# Nanobody substitutions at the surface of a DUF4878 domain-containing protein

The surface this nanobody covers on its target, a DUF4878 domain-containing protein, is a patchwork. Helices and strands contribute a cluster of hydrophobic side chains, and the loops around them mix prolines with polar and charged residues. We follow a ranked series of variants, each compared with the best design so far, called the template. All the complexes are modelled, so both the structures and the binding outcomes are predictions, not measurements.

Target sequence: MKHLVICSLVLLFISCSQTKNLSPAETATIVAKSFFTKDEPVLKKHTTAEGYSSLITVQNMMPDSDKVIEVEILDEAIDKEIAWVKYKTTYDGKPGVFKLVKDNGQWMVTSKGPRERGPF

Starting nanobody: EVQLVESGGGVVQPGGSLRLSCAASGFILSELGNYWYRQAAGIERELIASMAPGGKTKYVDSVKGRFTISRDNSENTMYLQMNSLRAEDTGLYYCASLEVLDITSARLKRYWGQGTLVTVSS

A model of the two together, with the target as the first chain:
């Protein structure tokens, strides 16, 4: 399908610029940081509904921390509309893995099954 | 093998003090969330104190100001200092730790001690 409308081009350009500029690794960084700092509006913006629900459930079980949260990306794998990002944070120094899906042009962290570990 | 082992429970008079210990093996306490729970007869376990990996503590209102959670990282041991004990503090005390294996799959592993009994009686 091709679309050629002057007003549509401007709107598409603005929309694409906002949603397509973040890589899976950049998205994972935002999600990990907002999760451990309990920044729920930012967390919600970068997660699917399922991802957000899972993360809030876990977040509610965890103790609060005063630590400054730094995120290190350890690995990234992209396969079409699915991506995997391995990371760690200064919260506990343990590696974690996010699954991401591309939703409406934006990478979003989503939930995964208990045995779903990705390519790492 | 992962273990949490409580000790220090006993019988104490109202107003007295006890210090509970919880020695961990098979993992490092400072890397996990650490907790004390208590269970009075006939009711469910109640979270009473927690400590984050960075050392921040939190308490339920009923023990705040009387109980203190602490951790000795060199001994891989956490403690619960209990002061101004009351009869209502009687119960089985458990330490616990929470390992978050994966925050998006809700893969959590909670480790429990066997419990140590605290009896506050006149």
């Amino acid at each position: 399908m091709k679309h050629l409308v002057i007003c549509s081009l401007v709107l598409l350009f603005i929309s694409c610029s906002q949603t397509k500029n973040l890589s899976p690794a950049e998205t994972a960084t935002i999600v990990a940081k907002s999760f451990f700092t309990k920044d729920e509006p930012v967390l919600k913006k970068h997660t699917t509904a399922e991802g957000y629900s899972s993360l809030i459930t876990v977040q509610n079980m965890m103790p609060d921390s005063d630590k400054v949260i730094e995120v290190e990306i350890l690995d990234e794998a992209i396969d079409k509309e699915i991506a995997w990002v391995k990371y760690k944070t200064t919260y506990d120094g343990k590696p974690g893995v996010f699954k991401l899906v591309k939703d409406n042009g934006q990478w979003m962290v989503t939930s995964k099954g208990p045995r779903e570990r990705g390519p790492f | 093998e992962v273990q949490l082992v409580e000790s220090g429970g006993g019988v104490v008079q109202p107003g007295g003090s006890l210090r509970l210990s919880c020695a961990a093996s098979g993992f490092i306490l400072s890397e996990l969330g650490n907790y004390w729970y208590r269970q009075a007869a006939g009711i469910e376990r109640e979270l009473i104190a927690s400590m984050a990996p960075g050392g921040k503590t939190k308490y339920v209102d009923s023990v705040k100001g009387r109980f203190t959670i602490s951790r000795d990282n060199s001994e891989n041991t956490m403690y619960l200092q209990m002061n101004s004990l009351r009869a209502e503090d009687t119960g089985l005390y458990y330490c616990a730790s929470l390992e978050v294996l994966d925050i998006t799959s809700a893969r959590l592993k909670r480790y429990w001690g066997q419990g140590t009994l605290v009896t506050v009686s006149s």

Numbering runs sequentially along each chain, with no antibody scheme. At the outset, the nanobody's CDR1 and CDR2 lie mainly against the target stretch from Met61 to Asp66 and against target Tyr91 and Lys94. CDR3 covers the hydrophobic cluster and reaches target Lys112 and Pro114.

## E99R

With E99R in CDR3, predicted affinity is about unchanged. The binder's Glu99 forms a salt bridge with target Lys94, whereas arginine finds no lasting partner. Since even a charge reversal is tolerated, this bridge probably contributes little. The starting design remains the template.

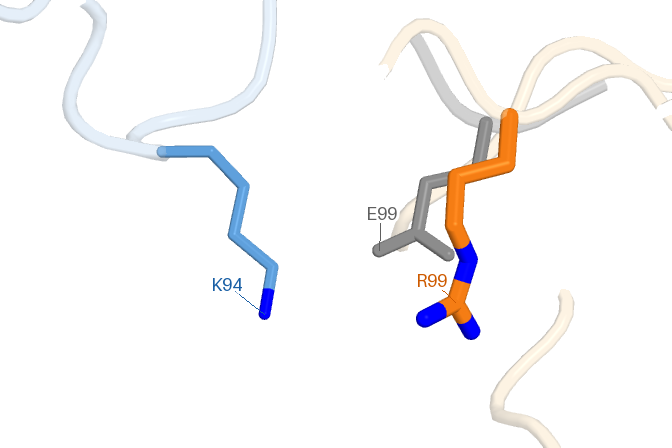
E99R beside target Lys94, with the old side chain gray, the new one orange and the target's residues blue. The close-ups each come from a single predicted structure, whose polar contacts are dashed; a bond that most other predictions lack is treated as absent in the text.

## D102Y

The CDR3 variant D102Y is predicted to bind far worse. The binder's Asp102 pairs with target Lys112, and with tyrosine there the nanobody cannot be placed reliably. The lost charge, the bulk of the ring, or both could be responsible. Aspartate stays.

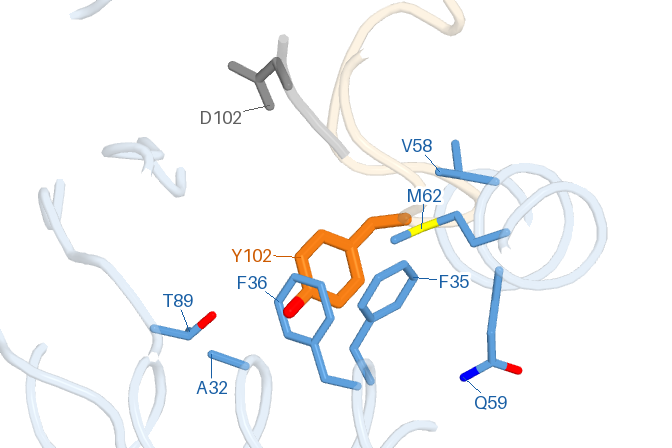
D102Y laid onto the earlier design's pose, among target Phe35, Phe36, Val58 and Met62.

## R107L

Computed binding holds about level with R107L, also in CDR3. Leucine rests against target Pro114 as arginine does, although the backbone hydrogen bond between binder Thr104 and target Lys112 disappears. A nonpolar contact with the proline may be all this position needs to supply. The template keeps arginine.

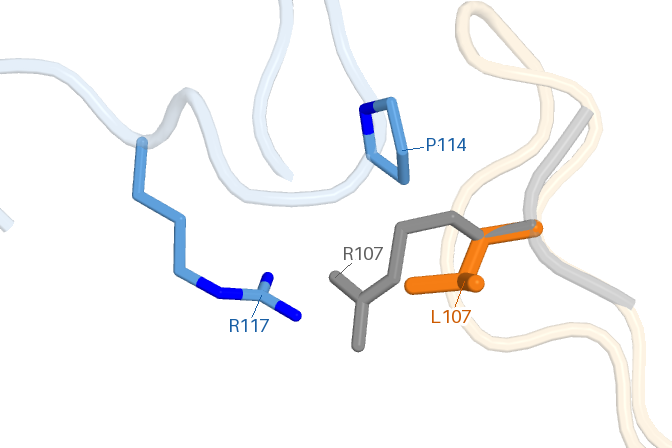
R107L with target Pro114 and Arg117.

## K56S

In CDR2, K56S makes the modelled interaction stronger. Lysine lies along target Asp64, Ser65 and Asp66, forming a salt bridge with the last. Serine instead hydrogen-bonds to target Ser65 and Asp66, including the Asp66 backbone. A short hydroxyl side chain plausibly fits this polar loop more closely than a long, flexible charged one.

Elsewhere, binder Ala52 now meets target Tyr91 and binder Val100 meets target Val58, while binder Glu99 loses its salt bridge. This variant becomes the template.

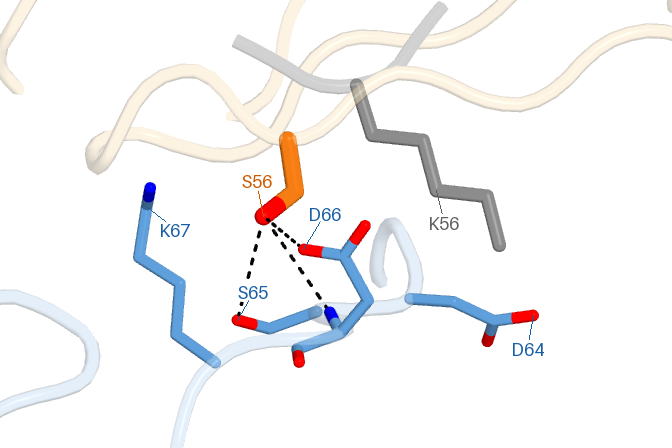
K56S against target Asp64, Ser65, Asp66 and Lys67.

## Y35W and K58Q

Combining Y35W in CDR1 with K58Q in CDR2 has a roughly neutral predicted effect. Tryptophan keeps the contact with target Pro63 but lacks the tyrosine's hydrogen bond to the backbone of target Met61. Glutamine stays against target Asp64 without the lysine's salt bridge. Neither polar interaction looks essential, though the substitutions could be offsetting each other. Neither is carried forward.

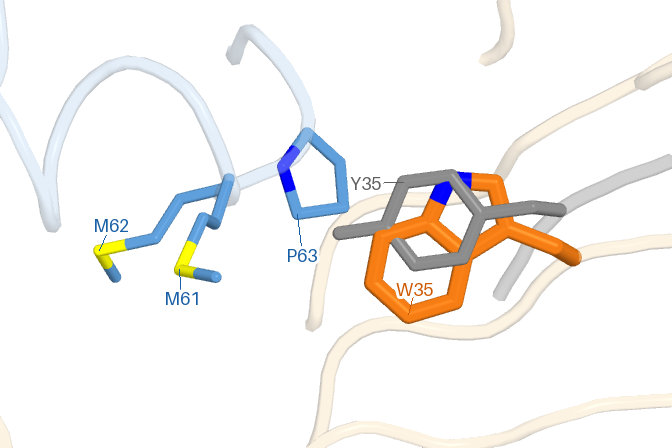
Y35W near target Met61, Met62 and Pro63.

## D102G

Predicted affinity decreases sharply with D102G. Glycine removes the carboxylate that pairs with target Lys112, and no dependable binding arrangement emerges. Because a large and a tiny replacement both fare badly, crowding alone is an unlikely explanation. The aspartate itself seems to matter, and it is retained.

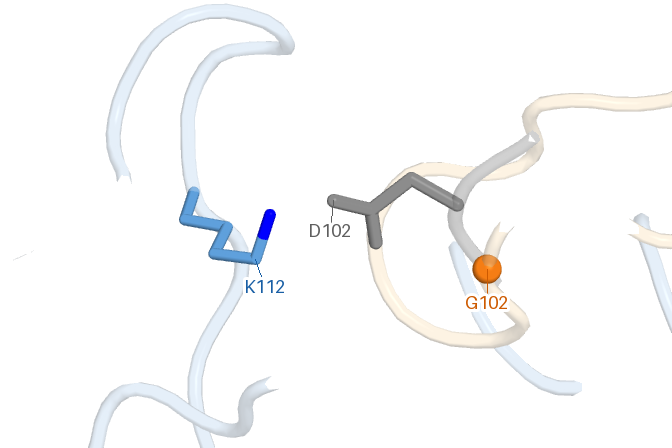
D102G opposite target Lys112.

## I103N

The modelled interaction gets much weaker with I103N in CDR3. The binder's Ile103 sits among target Phe35, Leu55, Val58 and Phe98, while the asparagine variant has no well-defined position on the target. An amide among these hydrophobic side chains would presumably shed its water without finding good hydrogen-bond partners. The template is unchanged.

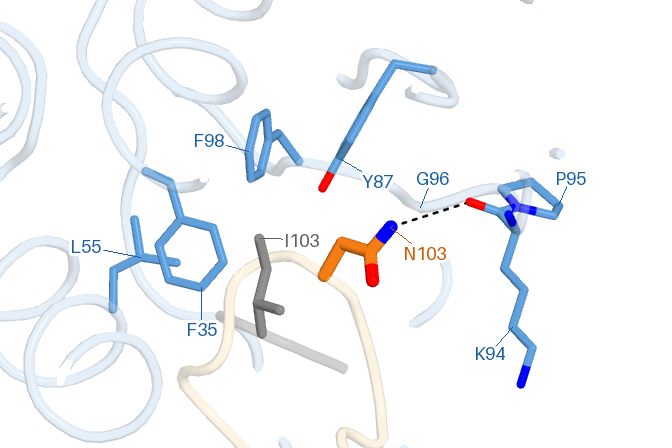
I103N among target Phe35, Leu55, Tyr87 and Phe98.

## A52L

For A52L in CDR2, the predicted effect is strongly negative. The alanine methyl group touches target Tyr91, and with leucine the complex is too uncertain to read contacts from. Leucine is normally a good partner for an aromatic ring, so lack of room is the likelier problem. Alanine stays.

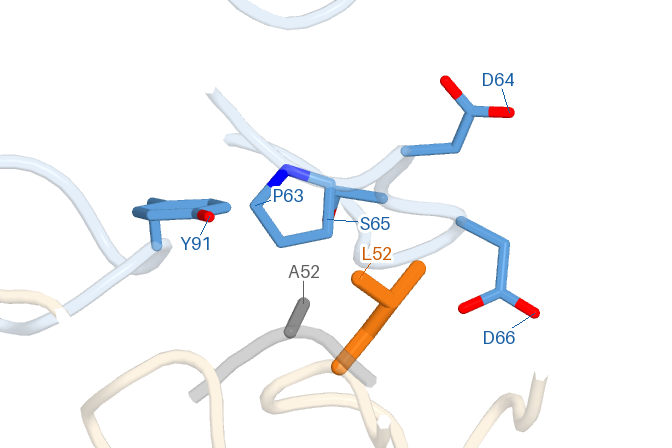
A52L with target Tyr91 and the target loop from Pro63 to Asp66.

## S56A and R107L

Computed binding goes down when S56A and R107L are made together. Alanine still touches target Ser65 but cannot make the serine's hydrogen bonds to target Ser65 and Asp66. Leucine remains on target Pro114, losing the hydrogen bond that arginine makes to its backbone in this template. Binder Thr104 gains a backbone hydrogen bond to target Ser54.

R107L alone is neutral in the starting design, which points toward the missing hydroxyl, but this pair does not separate the effects. Both substitutions are dropped.

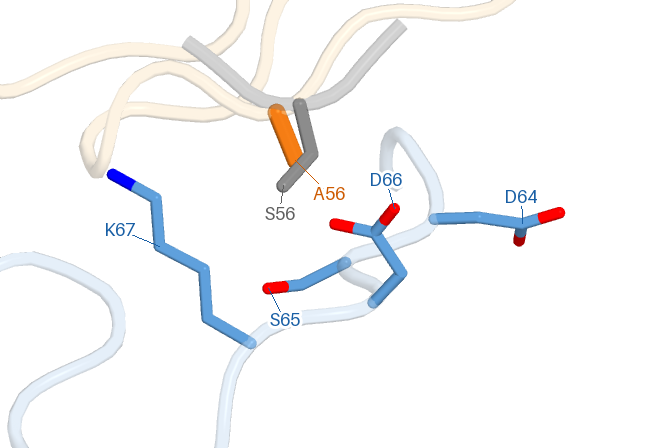
S56A alongside target Asp64, Ser65, Asp66 and Lys67.

## G33P

The CDR1 variant G33P is predicted to bind better. Glycine only grazes target Pro63, whereas the proline ring settles against it, and binder Ser50 and Ala52 come into contact with the same residue. Proline adds nonpolar surface and restricts the backbone, and either property could help here. G33P joins the template.

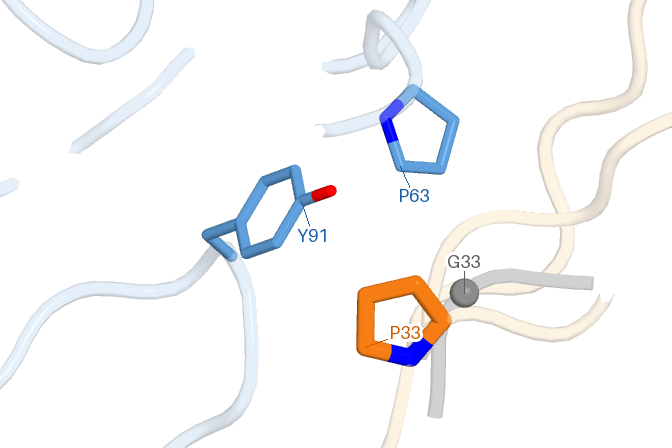
G33P next to target Pro63 and Tyr91.

## K58N

With K58N, predicted affinity increases. The lysine's salt bridge to target Asp64 gives way to a hydrogen bond from asparagine to that residue's backbone. Binder Pro33 also reaches target Met62, while binder Ala52 leaves target Pro63.

As at binder position 56, a short polar group engaging the main chain seems to suit this loop better than a complementary charge. The longer glutamine, tried alongside Y35W, shows no such bond. K58N is carried forward.

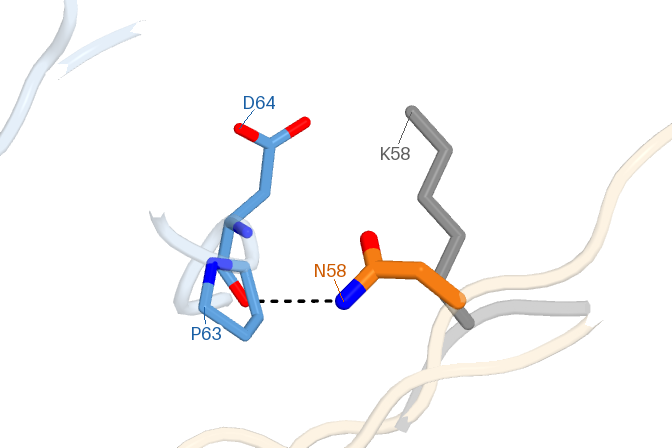
K58N beside target Pro63 and Asp64.

## L32G

L32G in CDR1 weakens the modelled interaction. Leucine makes only glancing contact with target Lys94, and glycine makes none that persists. Over in CDR3, binder Ser105 gains a contact with target Lys112 and binder Val100 loses one with target Val58. These changes do not readily explain the result, and leucine may instead support the shape of CDR1. It stays in the template.

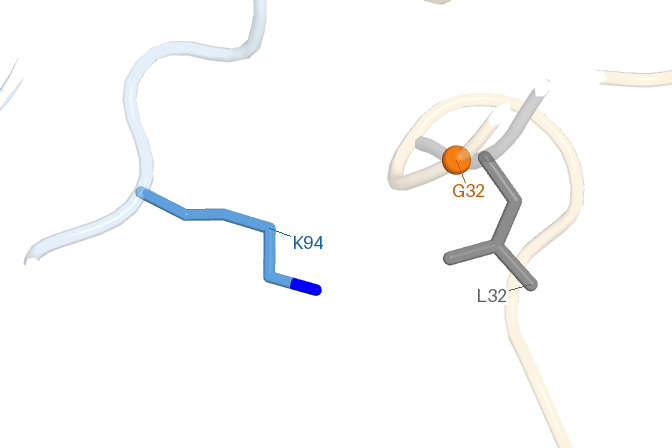
L32G near target Lys94.

## D102K and R110L

Computed binding goes down steeply with the CDR3 pair D102K and R110L. In the template, binder Asp102 pairs with target Lys112 and binder Arg110 just brushes target Met61. The variant gives no trustworthy complex. A lysine facing another lysine would fit the earlier losses at position 102, although a contribution from R110L cannot be excluded. Neither is kept.

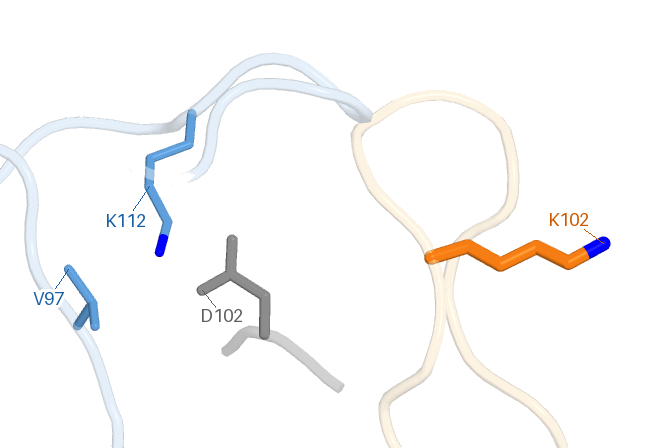
D102K laid onto the earlier design's pose, with target Val97 and Lys112.

## A52W

The A52W variant is predicted to bind much worse. A bulky indole replaces the methyl group against target Tyr91, and the nanobody's placement becomes uncertain. Together with A52L, this suggests a tight space that accepts neither aliphatic nor aromatic bulk. The template keeps alanine.

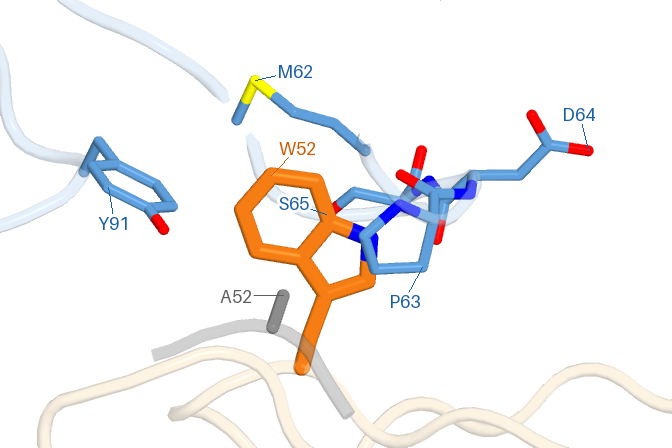
A52W with target Tyr91 and the target loop from Met62 to Ser65.

## R107L on the current template

Made alone on the current template, R107L leaves predicted affinity about where it is. Leucine preserves the contact with target Pro114 and gives up the hydrogen bond to its backbone, but it also removes a positive charge close to target Arg117. The loss and the relief may roughly cancel. Arginine is retained.

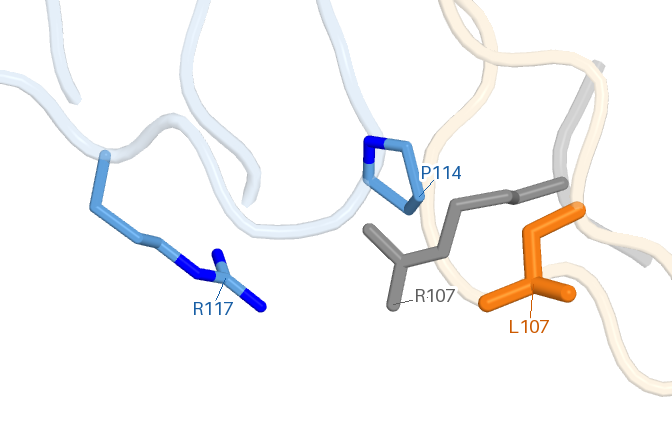
R107L beside target Pro114 and Arg117.

## I103L and S105P

The predicted effect of pairing I103L with S105P in CDR3 is positive. Like isoleucine, leucine contacts target Phe35, Leu55 and Phe98, but it exchanges target Val58 for Phe36 and Met62. Binder Ser105 hardly reaches target Lys112, whereas proline lies on the target helix at Ser54, Thr57 and Val58.

The surroundings adjust too. Binder Arg107 comes against target Arg117, and binder Pro33, Val100 and Thr104 lose their contacts with target Met62, Val58 and Leu55, respectively. The new side chains appear to take over that hydrophobic surface, though neither can be credited separately. Both enter the template.

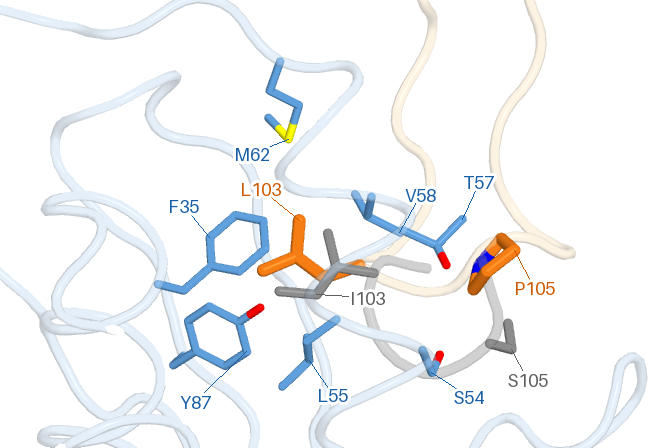
I103L and S105P among target Phe35, Ser54, Leu55, Thr57, Val58 and Met62.

## L103M

Predicted affinity decreases with L103M. Methionine keeps target Phe35 and Phe98 and reaches target Val58 and Tyr87, but lets go of target Phe36, Leu55 and Met62. Hydrophobicity alone seems insufficient: branched leucine may match the site better than a flexible, unbranched chain. Leucine stays.

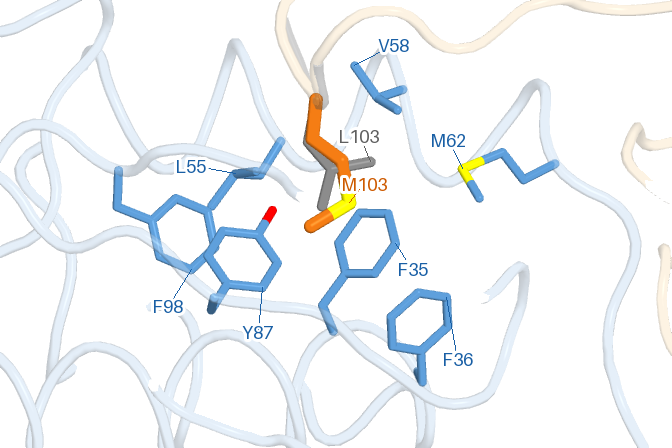
L103M among target Phe35, Phe36, Leu55, Val58, Met62, Tyr87 and Phe98.

## G33P, K56S, K58N, I103L and S105P together

The best design of the series carries G33P, K56S, K58N, I103L and S105P. It is predicted to bind far better than the starting nanobody, and its interface is modelled with confidence.

Final nanobody: EVQLVESGGGVVQPGGSLRLSCAASGFILSELPNYWYRQAAGIERELIASMAPGGSTNYVDSVKGRFTISRDNSENTMYLQMNSLRAEDTGLYYCASLEVLDLTPARLKRYWGQGTLVTVSS

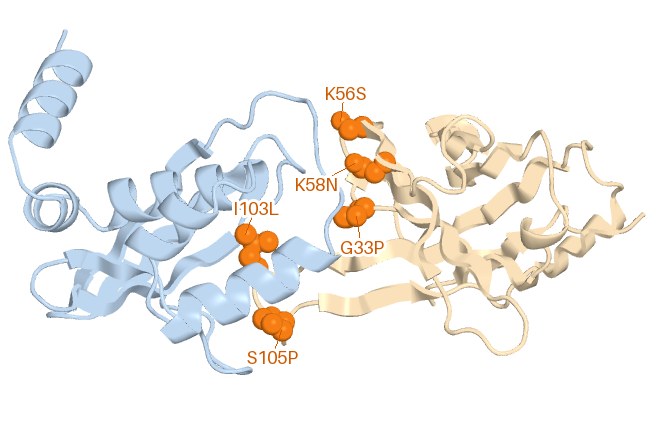
The whole final complex, with the target pale blue, the binder pale orange and the side chains that differ from the start as orange spheres.

## What this target wants from a binder

In CDR3, the predictions favor an acidic residue next to a hydrophobic anchor. Binder Asp102 pairs with target Lys112 and, in the final complex, hydrogen-bonds to the backbone of target Val97. Position 103 does best with a branched aliphatic side chain against target Phe35, Leu55 and Phe98, and the preferred combination is leucine there with proline at 105 on the neighboring helix.

Along the target loop from Pro63 to Asp66, the predictions favor compact side chains. Binder Pro33 rests on target Pro63, while binder Ser56 and Asn58 hydrogen-bond to the loop's backbone and outperform lysines despite its acidity. Binder position 52 is best kept small against target Tyr91, and binder Leu32 is worth keeping over glycine even though it makes little direct contact.

Binder positions 99 and 107 tolerate the substitutions tried, so a modelled salt bridge or hydrogen bond is not by itself evidence of importance. What the predictions most clearly disfavor is removing the aspartate at 102, putting a polar side chain at 103, or adding bulk at 52.